User: I want to learn what makes a small helical protein bind 24-sterol C-methyltransferase better. Here are the two starting sequences.
Target, 24-sterol C-methyltransferase (possibly one domain of it): MSVGDAFDEWAEAGKDRGMEQRHWHTAKHALGRMPVEDGDVVLDLGCGSGYAARALRAAGGAGRAYGLDRSPQMAANAREYTDDAAVGFLVGDFQHLPFETDSVDHAFSMEAIYYAPDPVEALRELCRVLRSGGTFYCAVDYVADNPHTAEWDDYVDVEMTRWSRAAYREAFREAGFHVAEQEAIPDEEVEIPPAEAFPTEDFETREAMVEHYREHGTLLTVGVVP
Starting binder, a minibinder of 89 residues: PSEIQKKFEKTIEDFEPKDYLAAAILFLWPRASPETRKKLRKLLKKGVKKDPDVEEVLEDMEEIARESPDPEERKMILNIVEVLREKLS

Folding the sequences together gives this model.
């Protein structure tokens, strides 16, 4: 059984409480590629409900999983949803990670890094805490190459960094990573209504919704610490 | 060139040569058997060094391929090594 198969079975068999359904369609494919082995320490940066940390422990085989979120309420919710002493949740700043140098084997992030005031500094902190040969799997929907994200920052009262895929590669290299993968992961599971249902609140045409989910999807950038 | 070679070449087309060894190893990871994954993980540490011994890493990849009982896995790994030898020569 492949690692990806285990994550799909986990998602199919047990709907996790607090799972963020919108993100799971692509996050599961990134998680399934992570080279996690028994005894590994993993970090979910910007963990929200904690679904990825729980998945990395339960299906990925991590020995210990940590979620970190800037929101105390998110961390409290994640603890409430979690019934595994090997999965812990911390409140913290992405630019000052509460981990020692070389103490983490692998890290994951979904839709979180671009909220950091200086995302390159967040990447440098990740590079510091990850061991040599450790990996960071960075999944984002908010990318400059996807025109359907152009106005997302108009709907929130927080600063968000909108990088192209090339800028993500350059930021990873500036922070100290080798870039080992960069791929758009399509969302094949979002249900797209017939053309007669458009415009919707979010999309003028069916073609725009297809382009957003099936073609752009989620950008995965993978870094490896030298 | 095989379809796997073409896909790997596309994967690395925007990468720097110093990234190629790590990229190849992690490209193979989700496509490899569990036994081969263990060997690839150990090899990754060599491949990410600031100044890796490229020939040593490539020779180790070839040995990993020879140790696989699966002819398709052996072919996949050796095809990736062929791309690396061309790109890093």
């Amino acid at each position: 059984m492949s690692v990806g198969d285990a994550f799909d079975e986990w998602a199919e068999a047990g709907k996790d409480r607090g799972m963020e359904q919108r993100h799971w369609h692509t996050a599961k494919h990134a998680l399934g590629r992570m080279p996690v082995e028994d005894g590994d320490v993993v970090l979910d940066l910007g963990c929200g409900s904690g679904y990825a940390a729980r998945a990395l422990r339960a299906a990925g085989g991590a020995g210990r999983a940590y979620g970190l979120d800037r929101s105390p309420q998110m961390a409290a919710n994640a603890r409430e949803y979690t019934d595994d002493a090997a999965v812990g949740f911390l409140v913290g700043d992405f630019q000052h990670l509460p981990f020692e140098t070389d103490s983490v084997d692998h890290a994951f992030s979904m839709e979180a890094i671009y909220y950091a005031p200086d995302p390159v500094e967040a990447l440098r902190e990740l590079c510091r805490v990850l061991r040599s040969g450790g990996t960071f799997y960075c999944a984002v929907d908010y990318v400059a190459d996807n025109p359907h994200t152009a106005e997302w920052d108009d709907y929130v009262d927080v600063e968000m960094t909108r990088w192209s895929r090339a800028a993500y590669r350059e930021a990873f290299r500036e922070a100290g990573f080798h870039v080992a993968e960069q791929e758009a992961i399509p969302d094949e599971e979002v249900e797209i209504p017939p053309a007669e249902a458009f415009p919707t609140e979010d999309f003028e045409t069916r073609e725009a919704m297809v382009e957003h989910y099936r073609e752009h999807g989620t950008l995965l950038t993978v870094g490896v610490v030298p | 060139p095989s379809e796997i070679q073409k896909k790997f070449e596309k994967t690395i087309e925007d990468f720097e040569p110093k990234d190629y060894l790590a990229a190849a190893i992690l490209f193979l990871w989700p496509r490899a058997s569990p036994e081969t994954r263990k060997k690839l993980r150990k090899l990754l540490k060599k491949g990410v060094k600031k100044d890796p011994d490229v020939e040593e890493v490539l020779e180790d990849m070839e040995e990993i391929a020879r140790e696989s009982p699966d002819p398709e896995e052996r072919k996949m790994i050796l095809n990736i090594v062929e791309v690396l030898r061309e790109k890093l020569s």
How does the starting design sit?

Model: Mainly through helices 2 and 3 and the loop before helix 2. In that loop, the binder's D14, F15 and E16 lie near the target's R169 and R173, and F15 also touches V179 and A180. On helix 2, D19 forms a salt bridge with R173 and hydrogen bonds with H178 and the backbone of V179. A23 and L26 rest on A180, and W29 covers P35 and E37. On helix 3, R41 pairs with E37 and D40, while L44 and V48 meet the strand around V224. Structures and binding effects alike come from a prediction model here; no laboratory test stands behind any of them.

User: Let's begin with R41, on helix 3. What does R41K do?

Model: It underperforms the incumbent in silico, by a plain margin, so the starting design stays. R41 has salt bridges with the target's E37 and D40, though it also sits near the like-charged R131. K41 keeps the D40 salt bridge and the packing on E37, and gains a hydrogen bond to the backbone of P35, but its salt bridge with E37 is gone. Both side chains are positive, so the likely cost is that lysine engages only one of the two acids.

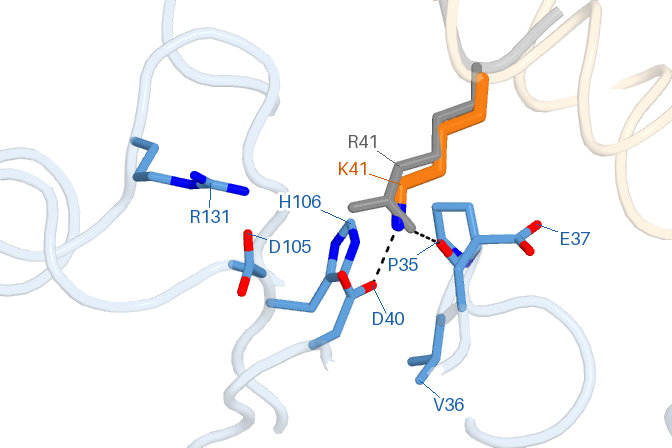
R41K in close-up, with the old side chain gray, the new one orange and the target's residues, including P35, E37, D40 and R131, blue. The close-ups each come from a single predicted structure, whose polar contacts are dashed; a bond that most other predictions lack is treated as absent in the text.

User: Next, two replacements on helix 2: D19N/A22T. D19 faces R173 and H178, and A22 touches V224. How does the pair do?

Model: The calculation strongly disfavors it, and the incumbent is unchanged. The model finds no placement it trusts for this variant, so there are no new contacts to read. Asparagine is neutral and cannot keep D19's salt bridge with R173, which may be part of the loss. A22T puts a larger, more polar side chain near V224, and the two effects can't be separated.

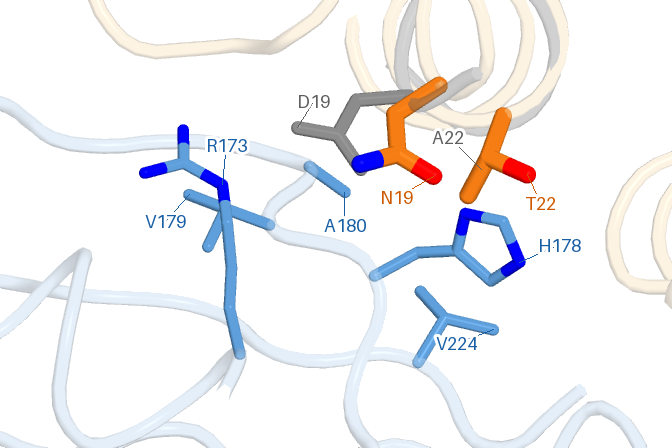
D19N/A22T laid onto the earlier design's pose, with the target's R173, H178, V179, A180 and V224.

User: What about A23W/R41N? A23 is a small residue against the target's A180, and R41 is the arginine facing E37 and D40.

Model: Predicted affinity falls sharply, and the starting design remains the incumbent. Again the model offers no reliable pose. Tryptophan is far bulkier than alanine where A23 meets A180, and asparagine lacks the charge R41 uses in its salt bridges. Either could hurt; the pair doesn't say which does.

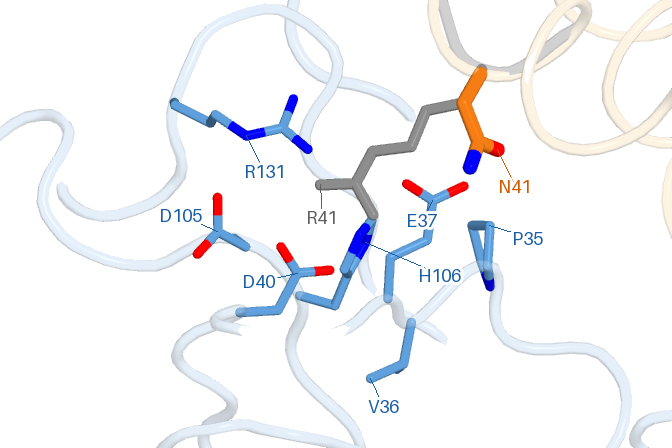
R41N laid onto the earlier design's pose, near the target's P35, E37, D40 and R131.

User: Now a single replacement, L26P, in the middle of helix 2. L26 packs against A180 and V224.

Model: The modelled interaction becomes much weaker, and the incumbent stays. No dependable pose comes back. Since L26P is the only change, the loss belongs to it. Proline fits poorly inside a helix, so the replacement probably disturbs helix 2 itself as well as removing leucine's greasy contact.

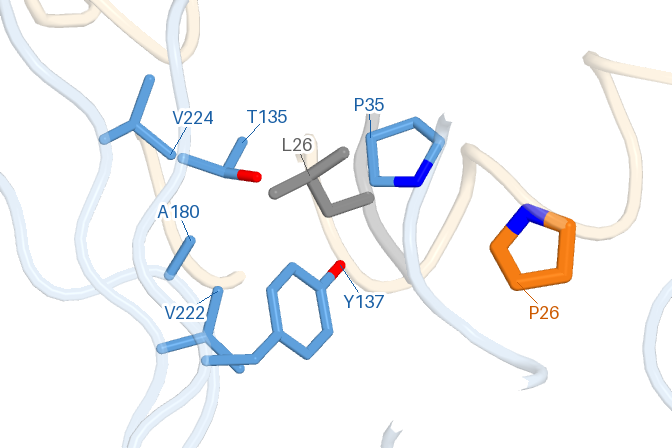
L26P laid onto the earlier design's pose, with the target's P35, T135, A180 and V224.

User: Back to position 19, with D19E. The charge stays and the side chain gets longer.

Model: This variant far outperforms the incumbent in silico and replaces it. E19 keeps the salt bridge with R173 and the hydrogen bond to the backbone of V179, and now packs on H178 as well as V179, though D19's hydrogen bond to H178 goes. Nearby, D14 gains a salt bridge with R169 and a backbone hydrogen bond to R173, and E16 gains a salt bridge with R173. Some packing by L26, W29 and L44 is lost. The extra reach of glutamate may suit this basic patch better.

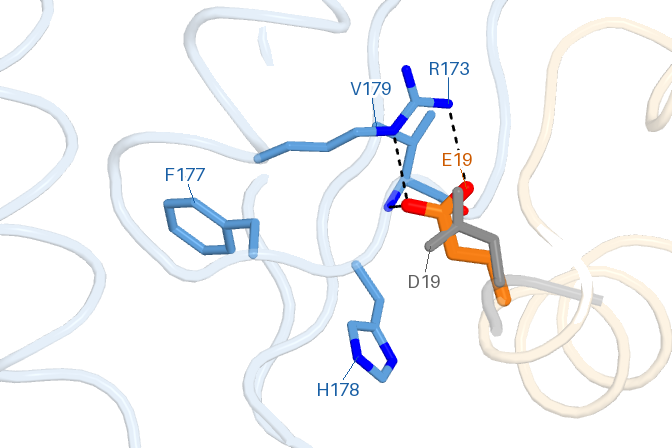
D19E beside the target's R173, F177, H178 and V179.

User: Does the same lengthening help at D14, in the loop? The replacement is D14E.

Model: It makes almost no difference to the prediction, so the incumbent stays. E14 repeats D14's contacts: packing and a salt bridge with R169, plus a backbone hydrogen bond to R173. L44, K45 and V48 each pick up a little packing, without a visible benefit. Apparently either acid can serve opposite R169.

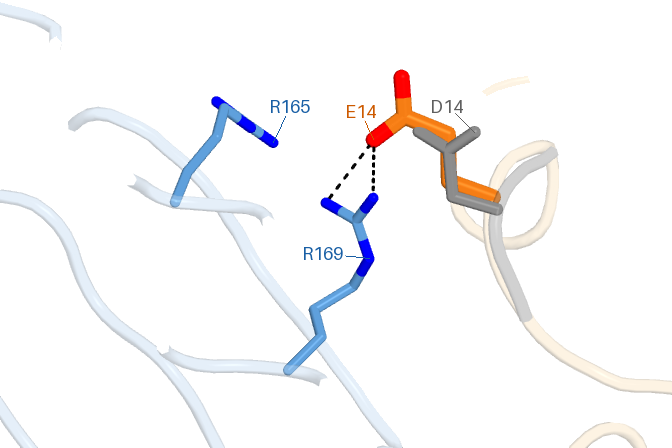
D14E beside the target's R165 and R169.

User: Then E19Y/L26M, both on helix 2. E19 now holds R173, and L26 currently packs on P35.

Model: The calculation disfavors this pair heavily, and the incumbent holds. The model can't place the variant with confidence. Tyrosine carries no negative charge to pair with R173, which is a plausible cost. L26M swaps one greasy side chain for another, yet its share can't be told apart here.

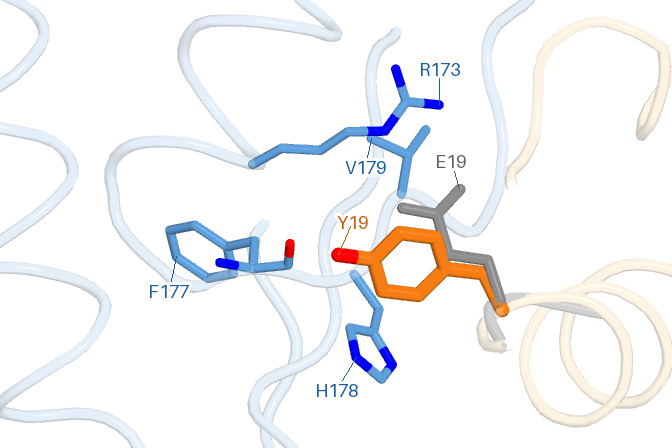
E19Y laid onto the earlier design's pose, with the target's R173, F177, H178 and V179.

User: And E19P/W29L? W29 sits further along helix 2, against R33 and P35.

Model: Predicted affinity drops a long way, leaving the incumbent in place. There is no trustworthy pose to inspect. Proline removes the acid that pairs with R173 and is a poor helix residue, while W29L gives up a large aromatic surface. The first looks the more disruptive, but that is inference, since the two arrive together.

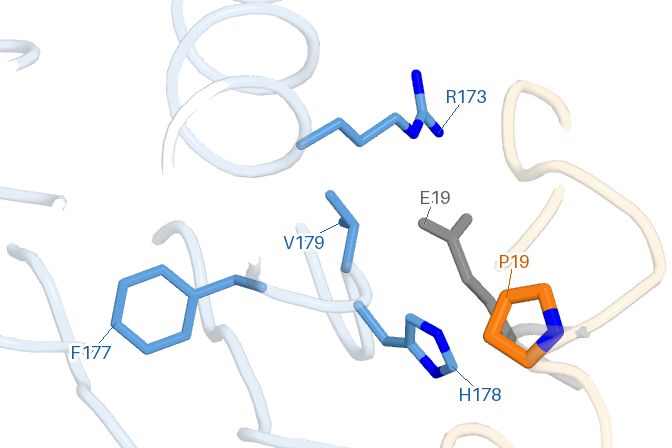
E19P laid onto the earlier design's pose, with the target's R173, F177, H178 and V179.

User: How about A23V/V48N? A23 touches A180, and V48, on helix 3, packs on V224 and P226.

Model: It falls far behind the incumbent in silico, which is therefore kept. The predicted placement is too uncertain to give contacts. Asparagine puts a polar group where V48 meets greasy residues, a likely mismatch. A23V adds bulk beside A180 and may contribute too.

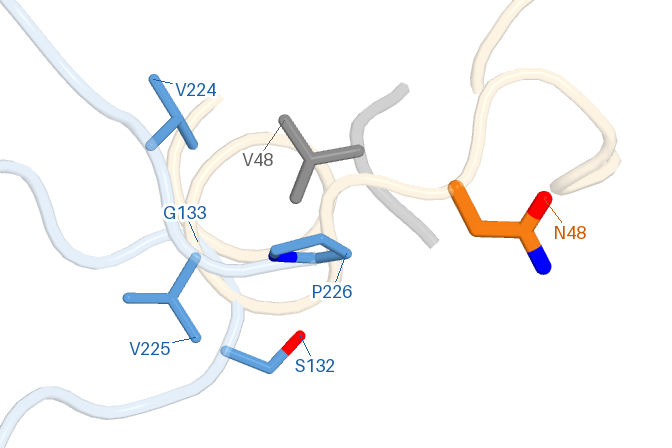
V48N laid onto the earlier design's pose, with the target's S132, G133, V224, V225 and P226.

User: L44Y is next, alone. L44 is on helix 3, only lightly in contact with G133 and T135.

Model: The modelled interaction gets plainly weaker, so the incumbent remains. That is curious, because Y44 gains a hydrogen bond to the backbone of G133 and packs on it. Elsewhere, W29 loses its contact with R33, and V48 trades P226 for G133. Perhaps the larger side chain shifts its neighbors, but the contacts don't settle the matter.

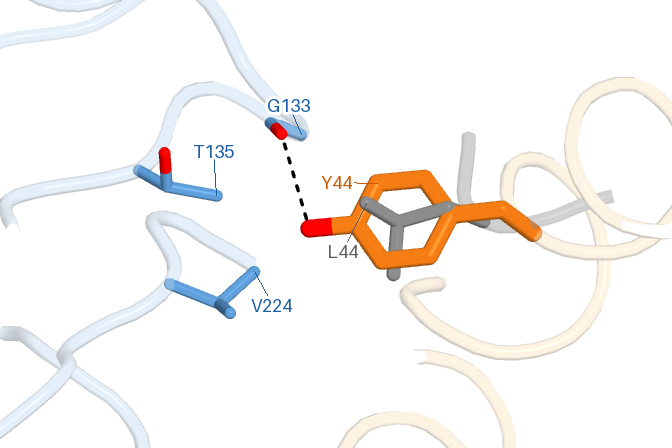
L44Y beside the target's G133, T135 and V224.

User: Let's try F15Q/E19R. F15 is the loop aromatic reaching R169, V179, A180 and E181, and E19 is the acid at R173.

Model: This is a large step down in the calculation, and the incumbent carries on. No firm pose emerges. Arginine at 19 would put positive charge near the target's positive R173, so repulsion is a reasonable suspicion. F15Q also exchanges a greasy ring for a polar side chain, and its effect isn't isolated.

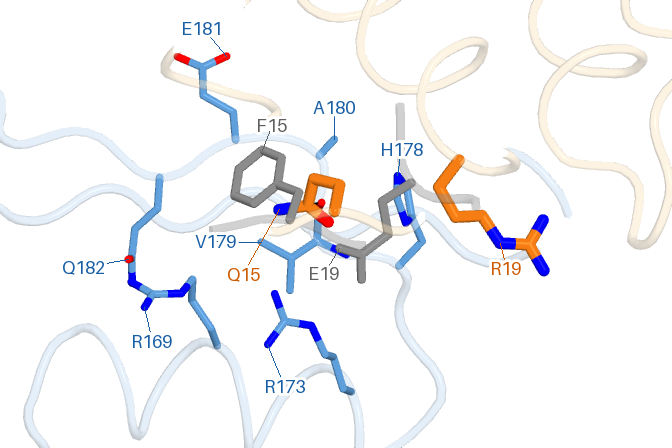
F15Q/E19R among the target's R169, R173, H178, V179, A180 and E181.

User: A milder-looking pair: K18S/E19Q. K18 packs on H178, next to E19.

Model: Even so, predicted affinity falls by a large margin, and the incumbent stays. This time the contacts are readable. Q19 still packs on H178 and V179 and hydrogen bonds with R173, but the salt bridge and the bond to V179's backbone are gone. S18 has little left to touch H178 with, and E16 no longer packs on R173. L26 and L44 gain contact with V224, which doesn't make up for it. Losing the charge at 19 is a likely contributor, though K18S may share the blame.

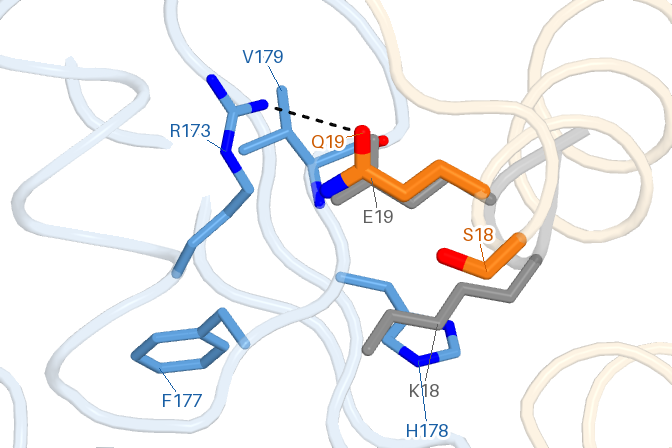
K18S/E19Q beside the target's R173, F177, H178 and V179.

User: What happens at the very start of the chain, with P1M?

Model: Essentially nothing: the prediction is level with the incumbent, which is kept. Neither P1 nor M1 holds a steady contact with the target. L44 picks up packing on V224, without visible effect. A residue this detached probably has little say in binding.

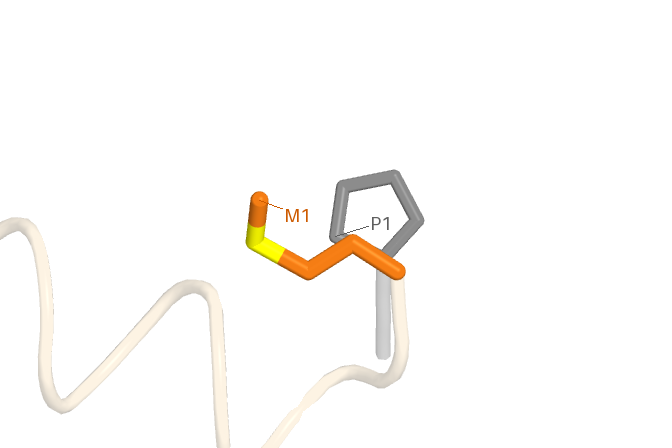
P1M, with no target residue close enough to be drawn.

User: Now F15L/W29Y. One replacement trims the loop aromatic; the other turns tryptophan into tyrosine on helix 2.

Model: The calculation favors this pair, by a plain margin, and it becomes the incumbent. L15 touches less than F15 did, keeping V179 and A180 but dropping R169 and E181. Y29 still packs on P35, loses R33, and gains hydrogen bonds to E37 and the backbone of V36. L26, L44 and V48 also pick up strand contacts. Tyrosine's hydroxyl, which tryptophan lacks, may help, but the pair doesn't show how the gain divides.

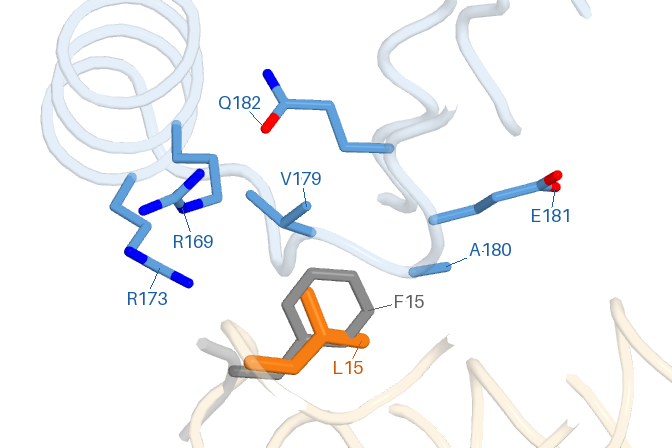
F15L beside the target's R169, V179, A180 and E181.

User: On that new background, what does E19I/R41N do? Both residues make salt bridges, E19 with R173 and R41 with D40.

Model: It is much weaker in the model, and the incumbent stands. I19 keeps only packing on H178. N41 still hydrogen bonds to the backbone of P35 and adds one to E37, but has no salt bridge with D40. D14 also loses all its contacts with R169 and R173. Removing two charged partners is the simplest explanation, with the shares unknown.

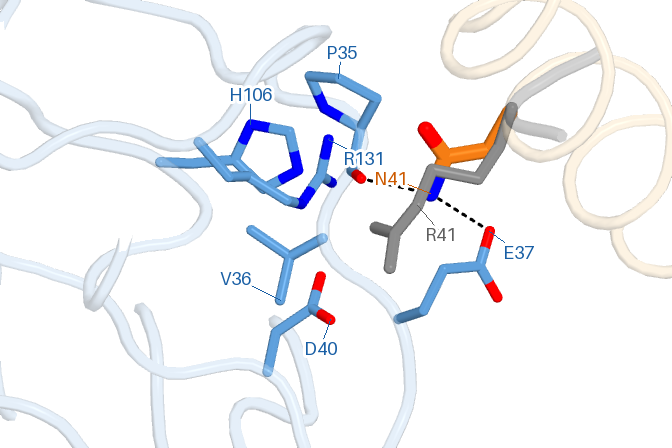
R41N beside the target's P35, V36, E37, D40, H106 and R131.

User: Next, P30N/G47A. P30 packs on R33 from helix 2, and G47, on helix 3, has no steady target contact.

Model: Predicted affinity rises plainly, and this variant takes over as the incumbent. N30 keeps the packing on R33 and adds a hydrogen bond to its backbone. A47, like G47, touches nothing steadily. L26 loses T135 and L44 loses V224. The new polar contact may help; alanine also suits a helix better than glycine, so G47A could matter without touching the target.

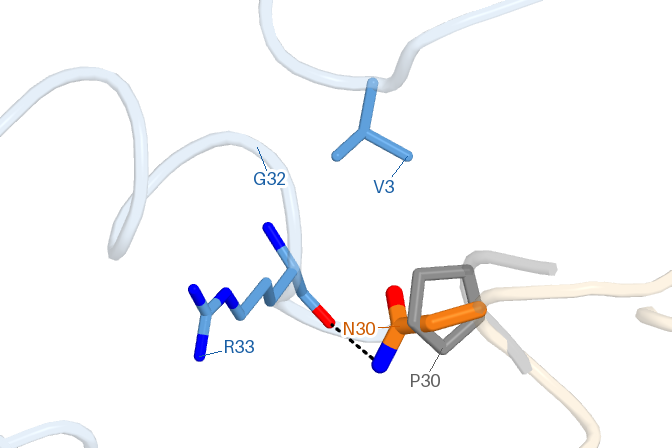
P30N beside the target's V3, G32 and R33.

User: And L26Y/Y29D? L26 packs on P35, while Y29 packs there too and hydrogen bonds with E37.

Model: It greatly underperforms in silico, so the incumbent is retained. Y26 actually gains packing, on T135 and A180 as well as P35. D29, however, loses P35 and E37 and only grazes R33. Around it, N30's bond to the backbone of R33, R41's salt bridge with D40 and K45's packing on S132 all disappear. Placing a negative aspartate near the negative E37 is a probable problem, though L26Y isn't cleared.

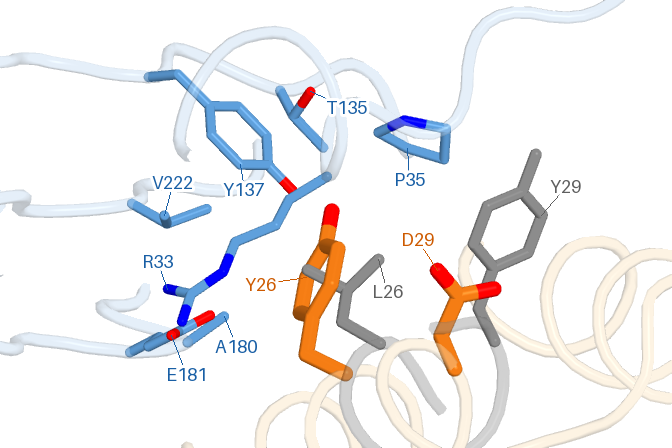
L26Y/Y29D among the target's R33, P35, T135, Y137 and A180.

User: Which design is the overall best, then?

Model: The P30N/G47A variant, which differs from the start by F15L, D19E, W29Y, P30N and G47A. It is predicted to bind far better than the starting design, and its modelled interface is confident.
Final binder: PSEIQKKFEKTIEDLEPKEYLAAAILFLYNRASPETRKKLRKLLKKAVKKDPDVEEVLEDMEEIARESPDPEERKMILNIVEVLREKLS

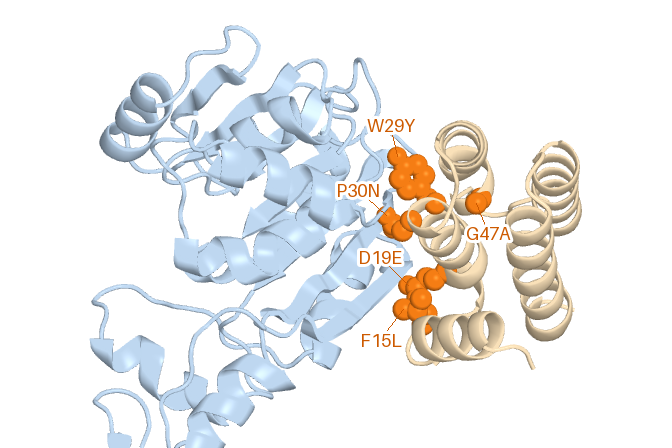
The whole final complex, target pale blue and binder pale orange, with the side chains that differ from the start as orange spheres.

User: So what does this target want from a binder?

Model: The predictions favor acids facing the target's basic patch at R169 and R173. Position 19 matters most clearly: glutamate beats aspartate on its own, and every variant with a non-acidic residue there does far worse, though always alongside another replacement. At 14, either acid serves.

At the other end, a positive residue should face E37 and D40. Arginine is preferred to lysine at 41, and both pairs containing asparagine there fare badly.

Between these ends, the surface takes greasy side chains: leucine at 15 and 26, a small alanine at 23 and valine at 48. Proline at 26 is clearly one to avoid, and tyrosine at 44 is disfavored despite its added contacts. Larger residues at 23 and a polar one at 48 appear only in losing pairs, so those warnings are tentative.

Near P35 and R33, tyrosine at 29 and asparagine at 30 look promising, each with its credit shared. Aspartate at 29 looks risky. The broader lesson is that matching charge and greasiness to the surface counts for more in these predictions than simply adding contacts.